# Shaping a helical minibinder against CheD

A binder for a surface that mixes nonpolar and polar groups must cover the greasy side chains closely without stranding charges and hydroxyl groups that would otherwise be solvated. The site considered here, on a probable bacterial chemoreceptor glutamine deamidase, CheD, poses this problem, and much of it is built from loops. All structures and outcomes below come from computational models, and experiments might find different effects on binding.

Target sequence: MNGTLINVGVAQVKTGENPAVLRTILGSCVGICIYDRMKKIGGLAHILLPTDTSGGSNPEKFADTAIPLLVQMLIKQGAKKEFMSAKIAGGASMFKFDANVALGQIGDRNIEETKKALQKLQIPILEEDVGGNAGRVIDFFLEDGRLKVKASGQEKIYYKV

Starting binder, 63 residues: MSEEMKIMYPIIKMDVLAVAEYLPEATEEMVRKVLEEIRKKKPELTDEDIEELLKVFRENAGQ

Backbone model:
Amino acid sequence: MNGTLINVGVAQVKTGENPAVLRTILGSCVGICIYDRMKKIGGLAHILLPTDTSGGSNPEKFADTAIPLLVQMLIKQGAKKEFMSAKIAGGASMFKFDANVALGQIGDRNIEETKKALQKLQIPILEEDVGGNAGRVIDFFLEDGRLKVKASGQEKIYYKV
Amino acid sequence: MSEEMKIMYPIIKMDVLAVAEYLPEATEEMVRKVLEEIRKKKPELTDEDIEELLKVFRENAGQ
């Protein structure tokens, strides 16, 4: 790996350029990787929750605010929306609670709101590795826009850009 | 802590945080039950780990 490793923590949005590698770990959270294939710049949003119900908290924490913010940051760095595409990962259901409490759905809600936000911005989702019940480690390579996903002792690499 | 648990512990912690902030019906007792179920499969979780995770829940519940 010839690029700088940039760790993206929960409720953070970070950008980079070739040859950076953006890394995060995911449970019920979703990682949103956006890449401009022409400029070789991109970013990763690690959202915790689907929507901001409190109005005015950290915009990097929520799918509906962090995704537009990430796109805006990339445009300010010279990206063009027509060259942007997305890969998403995460949204696992790792906690099982009593059937009387609707607690197992945080991951599914994060996936749903992530897809809605990207669709509204007209950014195509080319690859996804979402749901299930296992945590993920992801590496997003700005050299070529590939996403590597490690889960349950297995590794998958997603190349579409 | 094993390499697996170095990855899994932060994930568990982030999920506890999400539960605290998103699900007002969740109680500390419910979260403890789930953490004990996880410990059955991941016996490397110590009592201290579970108490730390419950502290994360308490500090963020009702925010």

The binder lays helix 1 across the site, with further contacts from the following loop and helix 2. Every mutation is in the binder. Each variant is built from the best design so far, the incumbent, and replaces it only by ranking higher.

## Helix 1 and the adjoining loop

The first variant combines Ile7 to Glu with Tyr22 to Leu, and the predicted effect is strongly negative. In the starting design, Ile7 rests on target Val137, while Tyr22 lies against target Leu49, Pro50 and Ile106 and hydrogen-bonds to Arg109. Glutamate brings charge to a nonpolar contact, and leucine lacks both the ring and the hydroxyl. The variant has no reliably modelled binding mode, and either change could be responsible.

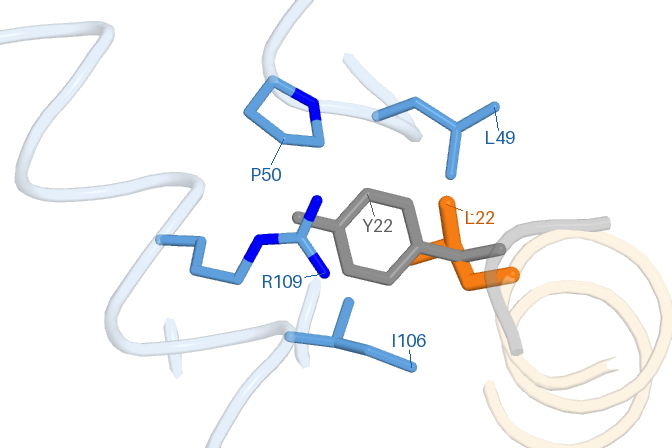
Tyr22 to Leu beside target Leu49, Pro50, Ile106 and Arg109, with the old side chain in gray, the new one in orange and target residues in blue. These views use one predicted model apiece and draw its polar contacts as dashes; only those that persist from model to model count as bonds in the text.

Ala18 to Val together with Val19 to Phe ranks lower. Val18 meets the same target residues as alanine, Leu48 and Ile106. Phe19 reaches target Phe95, Leu103 and Ile106, whereas valine only grazes Ile106. More contact is therefore no guarantee of a better design. The added bulk may crowd the interface, or the β-branched Val18 may suit the helix less well than alanine.

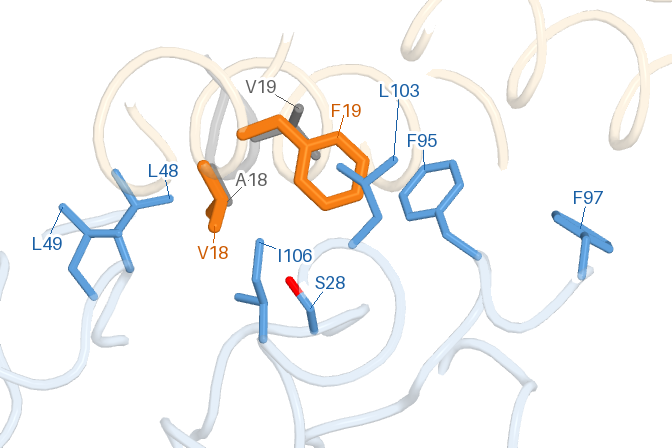
Ala18 to Val and Val19 to Phe, with target Leu48, Phe95, Leu103 and Ile106.

Met14 to His with Leu23 to Asn is predicted to be beneficial. Met14 touches target Val10, Ile25 and His46, of which histidine keeps only Val10. In the loop, Leu23 contacts target Leu103 and Ile106, while asparagine merely brushes Val101. Binder Pro10 also leaves target Ile25. These losses do not explain the gain, although polar side chains may suit partly exposed positions. Both mutations pass into the new incumbent.

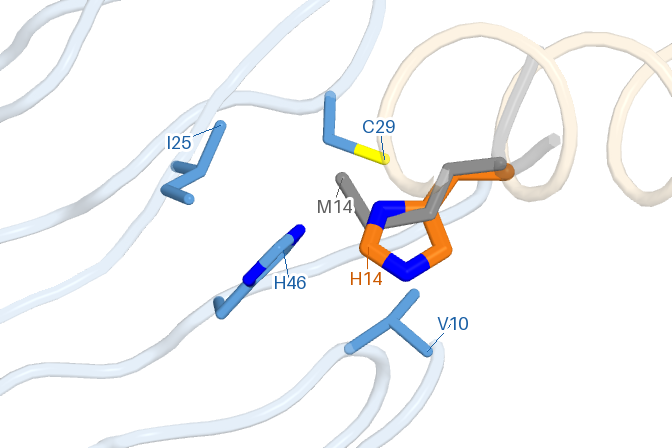
Met14 to His, with target Val10, Ile25, Cys29 and His46.

Ile11 to Leu, made alone, is disfavored by the calculation. Isoleucine sits in the middle of helix 1's nonpolar face, against target Ile25, Leu26, Met94 and Gly135. Leucine gives up Gly135, while binder Pro10 returns to Ile25. Because the two side chains are isomers, the penalty probably reflects shape: moving the branch point changes how the space is filled.

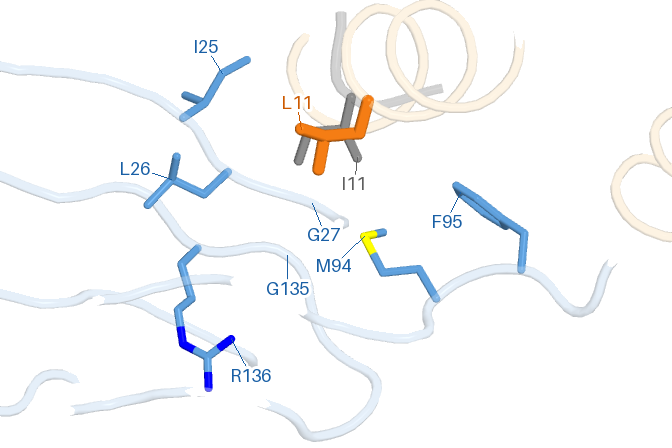
Ile11 to Leu among target Ile25, Leu26, Met94 and Gly135.

## The edge near target Lys61

A variant carrying Glu21 to Ile and Lys55 to Glu ranks lower than the incumbent. Glu21, near the end of helix 1, forms a salt bridge with target Lys61. Isoleucine replaces this with a nonpolar contact to target Leu49, leaving the lysine without its partner. Position 55, in helix 3, has no persistent contact with the target in either form.

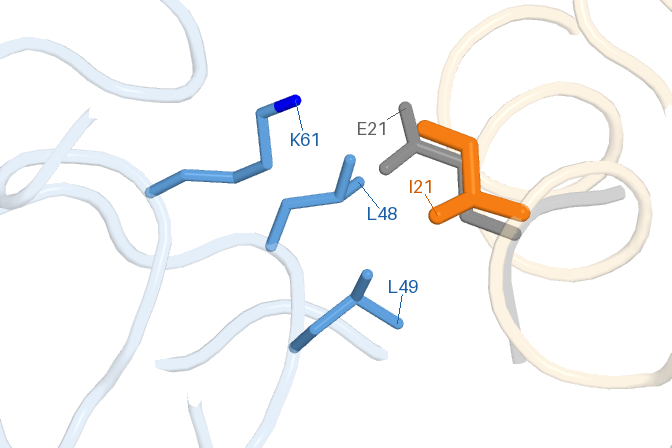
Glu21 to Ile, with target Leu48, Leu49 and Lys61.

On its own, Glu21 to Ile is expected to reduce affinity sharply. The salt bridge again gives way to contact with target Leu49, and binder Asn23 now touches target Leu103. With the mutation isolated, it appears that these contacts cannot repay the loss of the charge pair. Glu55 seems to have softened the penalty in the previous variant, perhaps by restoring negative charge, though no direct contact accounts for this.

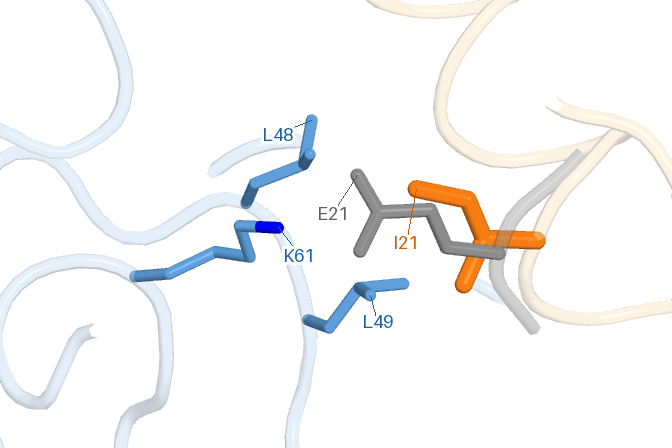
Glu21 to Ile as a single mutation, near target Leu49 and Lys61.

Combining Ile11 to Leu with Glu21 to Ile is predicted to be highly deleterious. The model can no longer place the binder with confidence, so no new contacts can be assigned. Each mutation is unfavorable alone, and together they disturb both the nonpolar contact around target Leu26 and the salt bridge to Lys61.

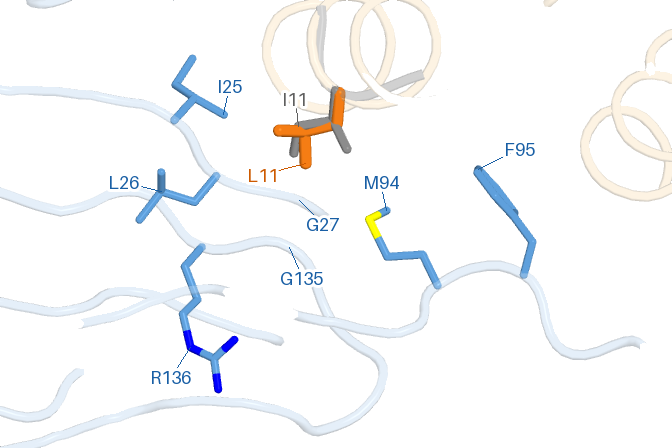
Ile11 to Leu, with target Ile25, Leu26, Met94 and Gly135.

Met8 to Leu with Glu21 to Ile also ranks far lower. In the incumbent, the flexible Met8 of helix 1 lies against target Met94 and Phe95, and a shorter, branched leucine might fit there differently. No dependable complex emerges, but removing Glu21 is already so costly that little can be learned about Leu8.

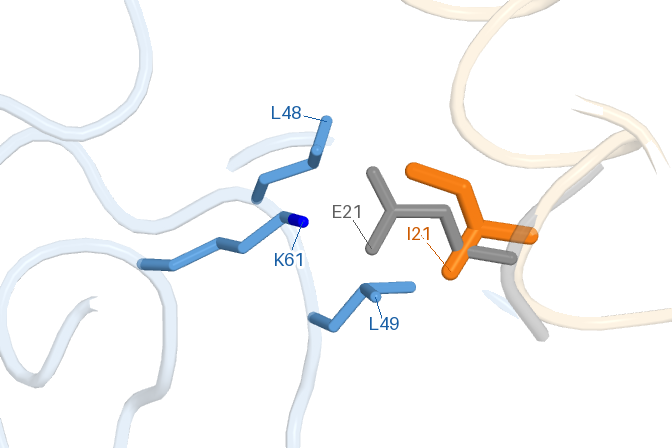
Glu21 to Ile beside target Leu48, Leu49 and Lys61.

For Ile7 to Asn with Glu21 to Trp, the predicted effect is strongly negative. Asparagine offers a polar amide to target Val137, and tryptophan offers Lys61 a large ring in place of a carboxylate. An aromatic ring can in principle interact with a cation, but the binder's position is too uncertain to show any such compensation.

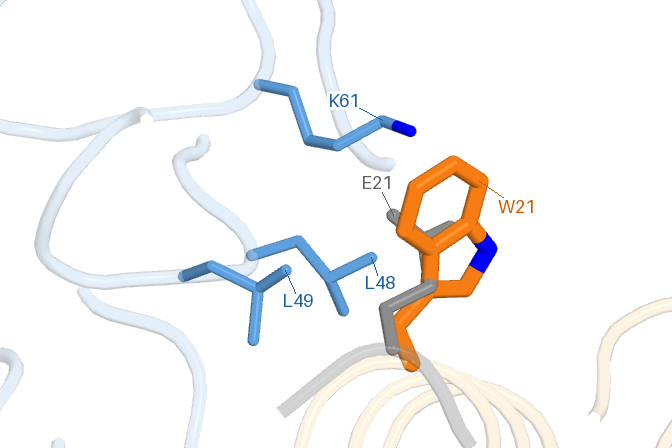
Glu21 to Trp, with target Leu48, Leu49 and Lys61.

## The central face and the target's phenylalanine loop

Asp15 to Glu with Val19 to Met is predicted to be neutral. Asp15, midway along helix 1, hydrogen-bonds to both the backbone and the side chain of target Ser28. Glutamate preserves these bonds, while its other contacts shift from target Leu103 to Ser28 and Phe95. Met19 touches target Phe97 and Leu103, as valine does in this incumbent, and binder Glu21 lies closer against Lys61. Keeping the carboxylate and the nonpolar contact plausibly explains the tolerance. Neither mutation is carried forward.

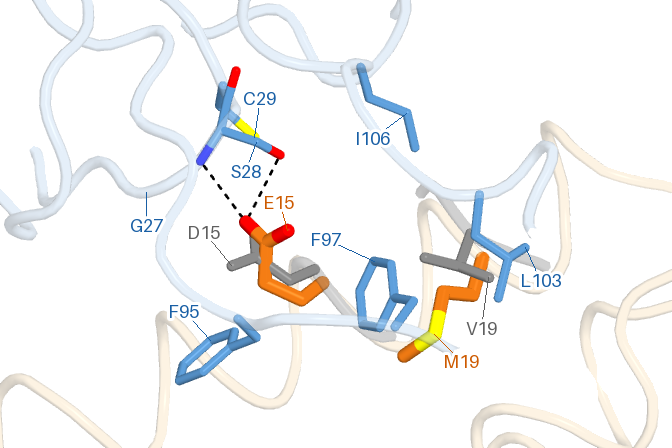
Asp15 to Glu and Val19 to Met, with target Ser28, Phe95, Phe97 and Leu103.

Ile11 to Leu paired with Met30 to Phe is favored by the calculation. Leu11 again gives up target Gly135. In helix 2, Met30 touches target Val101, whereas Phe30 meets Phe97, ring against ring. Elsewhere, binder Pro10 and His14 gain contact with target Ile25, and Asp15 with Phe97. Binder Val19 leaves target Leu103, and Tyr22 loses its hydrogen bond to Arg109. Since Leu11 alone ranks lower in the same background, the gain points to Phe30, probably through its aromatic contact. The new incumbent carries both mutations.

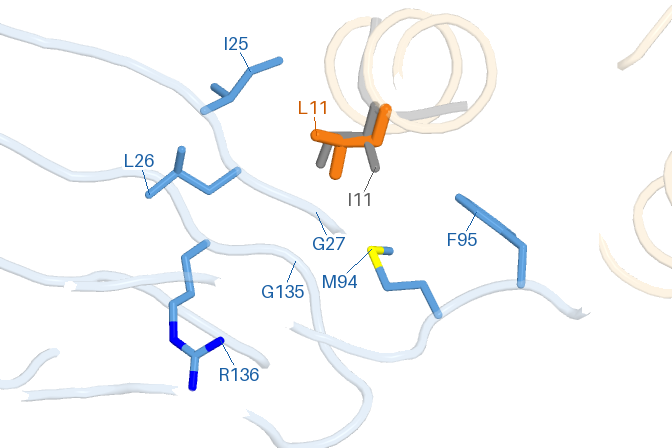
Ile11 to Leu, shown with target Ile25, Leu26, Met94, Phe95 and Gly135.

Asn23 to Phe with Ile38 to Tyr ranks far lower. The loop residue moves from target Val101 to Ala102 and Ile106. In helix 2, Ile38 touches both target Phe95 and Phe97, but tyrosine keeps only Phe95. Binder Asp15 and Val16 also lose Phe97, and Met8 loses Phe95, which suggests that the larger side chains unsettle the fit around this target loop. Binder Leu11 reaches target Gly135 and Tyr22 regains its bond to Arg109, evidently without making up the difference.

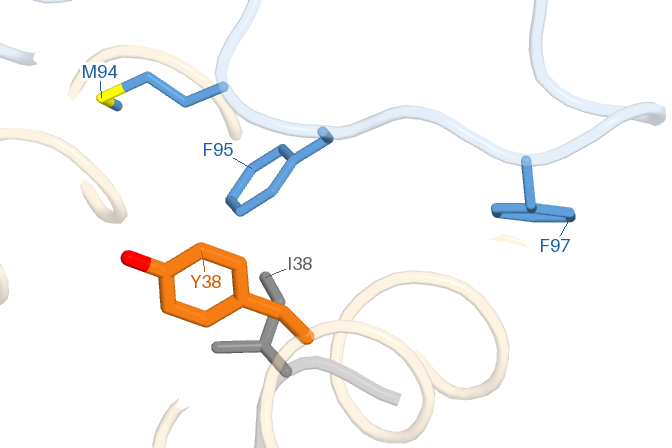
Ile38 to Tyr, with target Met94, Phe95 and Phe97.

Leu11 to Tyr with Val19 to His is expected to reduce affinity greatly. Leu11 lies among target Ile25, Leu26 and Met94, and Val19 touches Phe97. Both mutations put larger, more polar rings into nonpolar surroundings, where crowding or burial of polar atoms could be costly. Without a trustworthy model of the complex, their effects cannot be separated.

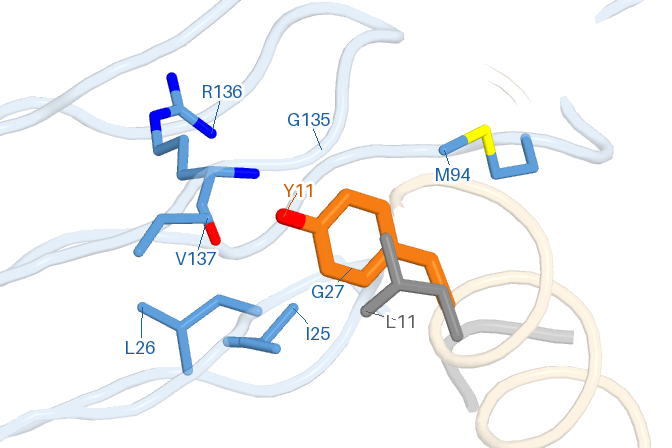
Leu11 to Tyr among target Ile25, Leu26, Met94 and Gly135.

The pair Val19 to Ile and Glu21 to Phe is strongly disfavored. Isoleucine adds just one carbon to the valine that touches target Phe97. Phenylalanine replaces a glutamate that now both contacts target Leu49 and pairs with Lys61. The binding mode becomes uncertain, a result consistent with the other variants that lack this charge.

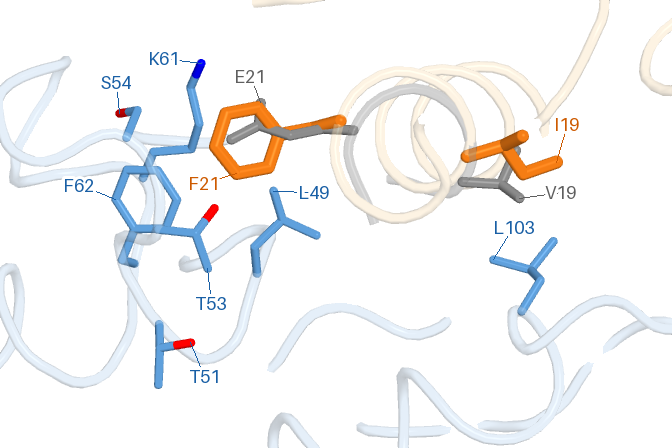
Glu21 to Phe and Val19 to Ile, with target Leu49, Lys61, Phe62 and Leu103.

With Leu11 to Ala and Phe30 to Gln, the predicted effect is negative. Alanine keeps target Met94 but no longer reaches Ile25 or Leu26, and glutamine only skims Phe97. Binder Met8 loses target Phe95, His14 loses Ile25, and Asp15 shifts from Phe97 toward Ser28, while binder Val16 and Val34 pick up Phe95. The likely cost is thinner nonpolar coverage at both mutated positions.

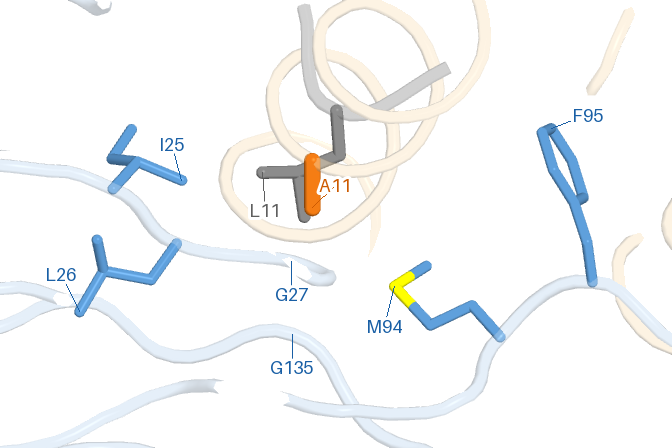
Leu11 to Ala, with target Ile25, Leu26, Met94 and Phe95.

Ile7 to Val with Leu35 to Lys is predicted to be severely deleterious. Valine shortens the side chain that meets target Val137. Lysine puts a charge in helix 2 where leucine helps cover target Phe97, and it might also disturb the packing between the binder's helices. The latter is the more drastic chemical change, but the model settles on no reliable arrangement, and neither mutation is tested alone.

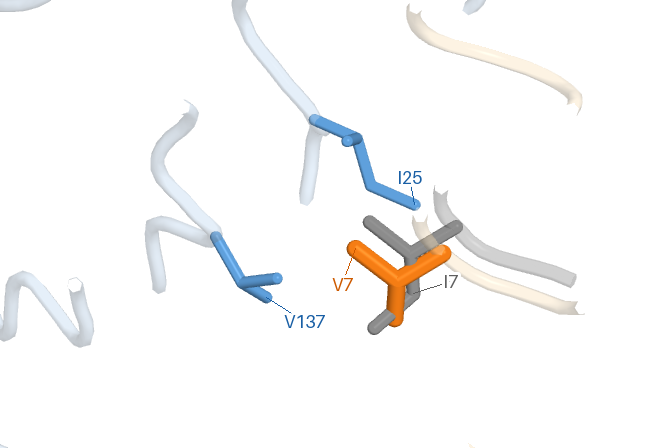
Ile7 to Val, near target Ile25 and Val137.

Leu11 to Phe with Phe30 to Pro ranks far below the incumbent. Phe11 keeps leucine's contacts and adds target Phe95 and Gly135, but Pro30 abandons Phe97 and, lacking a backbone NH, may distort helix 2. Binder Ile7 loses target Val137 and Met8 loses Met94, hinting that the larger ring displaces its neighbors. Binder Glu21 shifts from target Leu49 toward Lys61, and Tyr22 again bonds to Arg109. Either mutation could contribute to the decline.

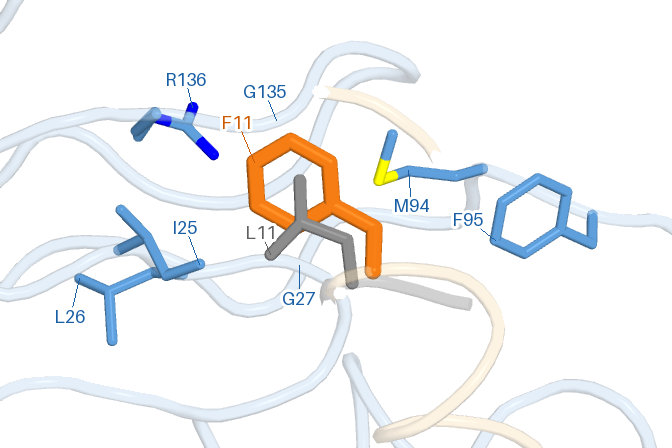
Leu11 to Phe, with target Ile25, Leu26, Met94, Phe95 and Gly135.

## Contacts at target Ile25 and along helix 2

Pro10 to Glu is expected to enhance affinity. Both side chains touch target Ile25, and the glutamate forms no salt bridge with the target. Binder Ile7 gains contact with Ile25, and Tyr22 with target Gln105. A plausible explanation lies in the backbone: replacing a proline inside helix 1 restores a hydrogen-bond donor and may let the helix seat more evenly. Glu10 joins the incumbent.

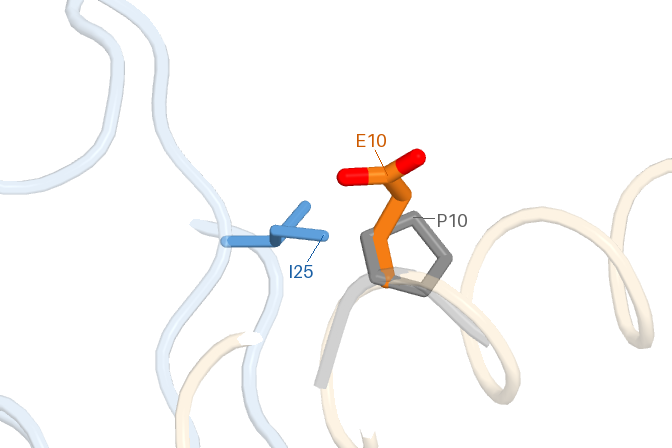
Pro10 to Glu beside target Ile25.

Val34 to Leu is strongly disfavored by the calculation. Val34, in helix 2, fits against target Lys96 and Phe97, yet the larger leucine holds no lasting target contact. Binder Asp15 and Val16 lose Phe97, and Ala18 loses target Ile106, although the bond from Tyr22 to Arg109 returns. One extra carbon and a different branch point appear sufficient to disrupt the pocket that the two helices form around Phe97.

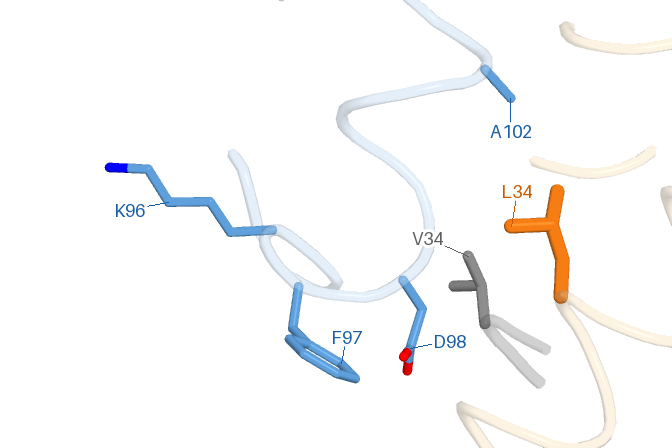
Val34 to Leu, with target Lys96, Phe97, Asp98 and Ala102.

## What the CheD surface asks of a binder

The best design overall carries Pro10 to Glu, Ile11 to Leu, Met14 to His, Leu23 to Asn and Met30 to Phe. It ranks far higher than the starting design, and its interface is predicted with confidence.

Final sequence: MSEEMKIMYELIKHDVLAVAEYNPEATEEFVRKVLEEIRKKKPELTDEDIEELLKVFRENAGQ

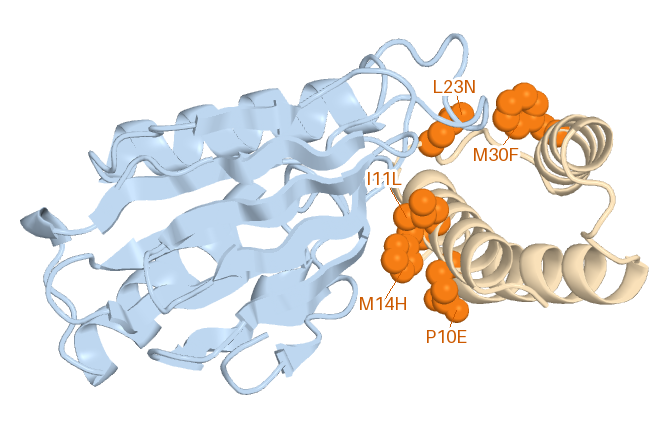
The final complex, with the target in pale blue, the binder in pale orange and the side chains that differ from the start as orange spheres.

The predictions favor a closely fitted nonpolar pocket for target Phe97. Binder Ile12, Val16 and Val19 line it from helix 1, and Phe30, Val31, Val34, Leu35 and Ile38 from helix 2, while Met8, Ile12 and Ile38 cover the neighboring target Phe95. An aromatic ring is favored at position 30 and a compact valine at 34. Variants that enlarge position 34 or 38, charge position 35 or put proline at 30 all rank far lower, though only Leu34 is tested alone.

Along helix 1, the calculations favor aliphatic side chains at positions 7 and 11, facing the target surface formed by Ile25, Leu26 and Met94. Leucine at 11 is carried along with Phe30 and shows no advantage of its own over isoleucine. Glutamate is preferred to proline at position 10, and the polar His14 and Asn23 are favored as a pair. The small Ala18 remains against target Leu48 and Ile106.

The polar contacts to preserve are a carboxylate at position 15 for target Ser28, where aspartate and glutamate both appear to serve, and Glu21 for target Lys61, since every variant that replaces it ranks lower. Binder Tyr22 finishes with broad contacts and hydrogen bonds to the backbone of target Leu103 and Gly104, while its earlier bond to Arg109 seems dispensable. Throughout, the predictions favor matching shape and charge over simply adding hydrophobic bulk.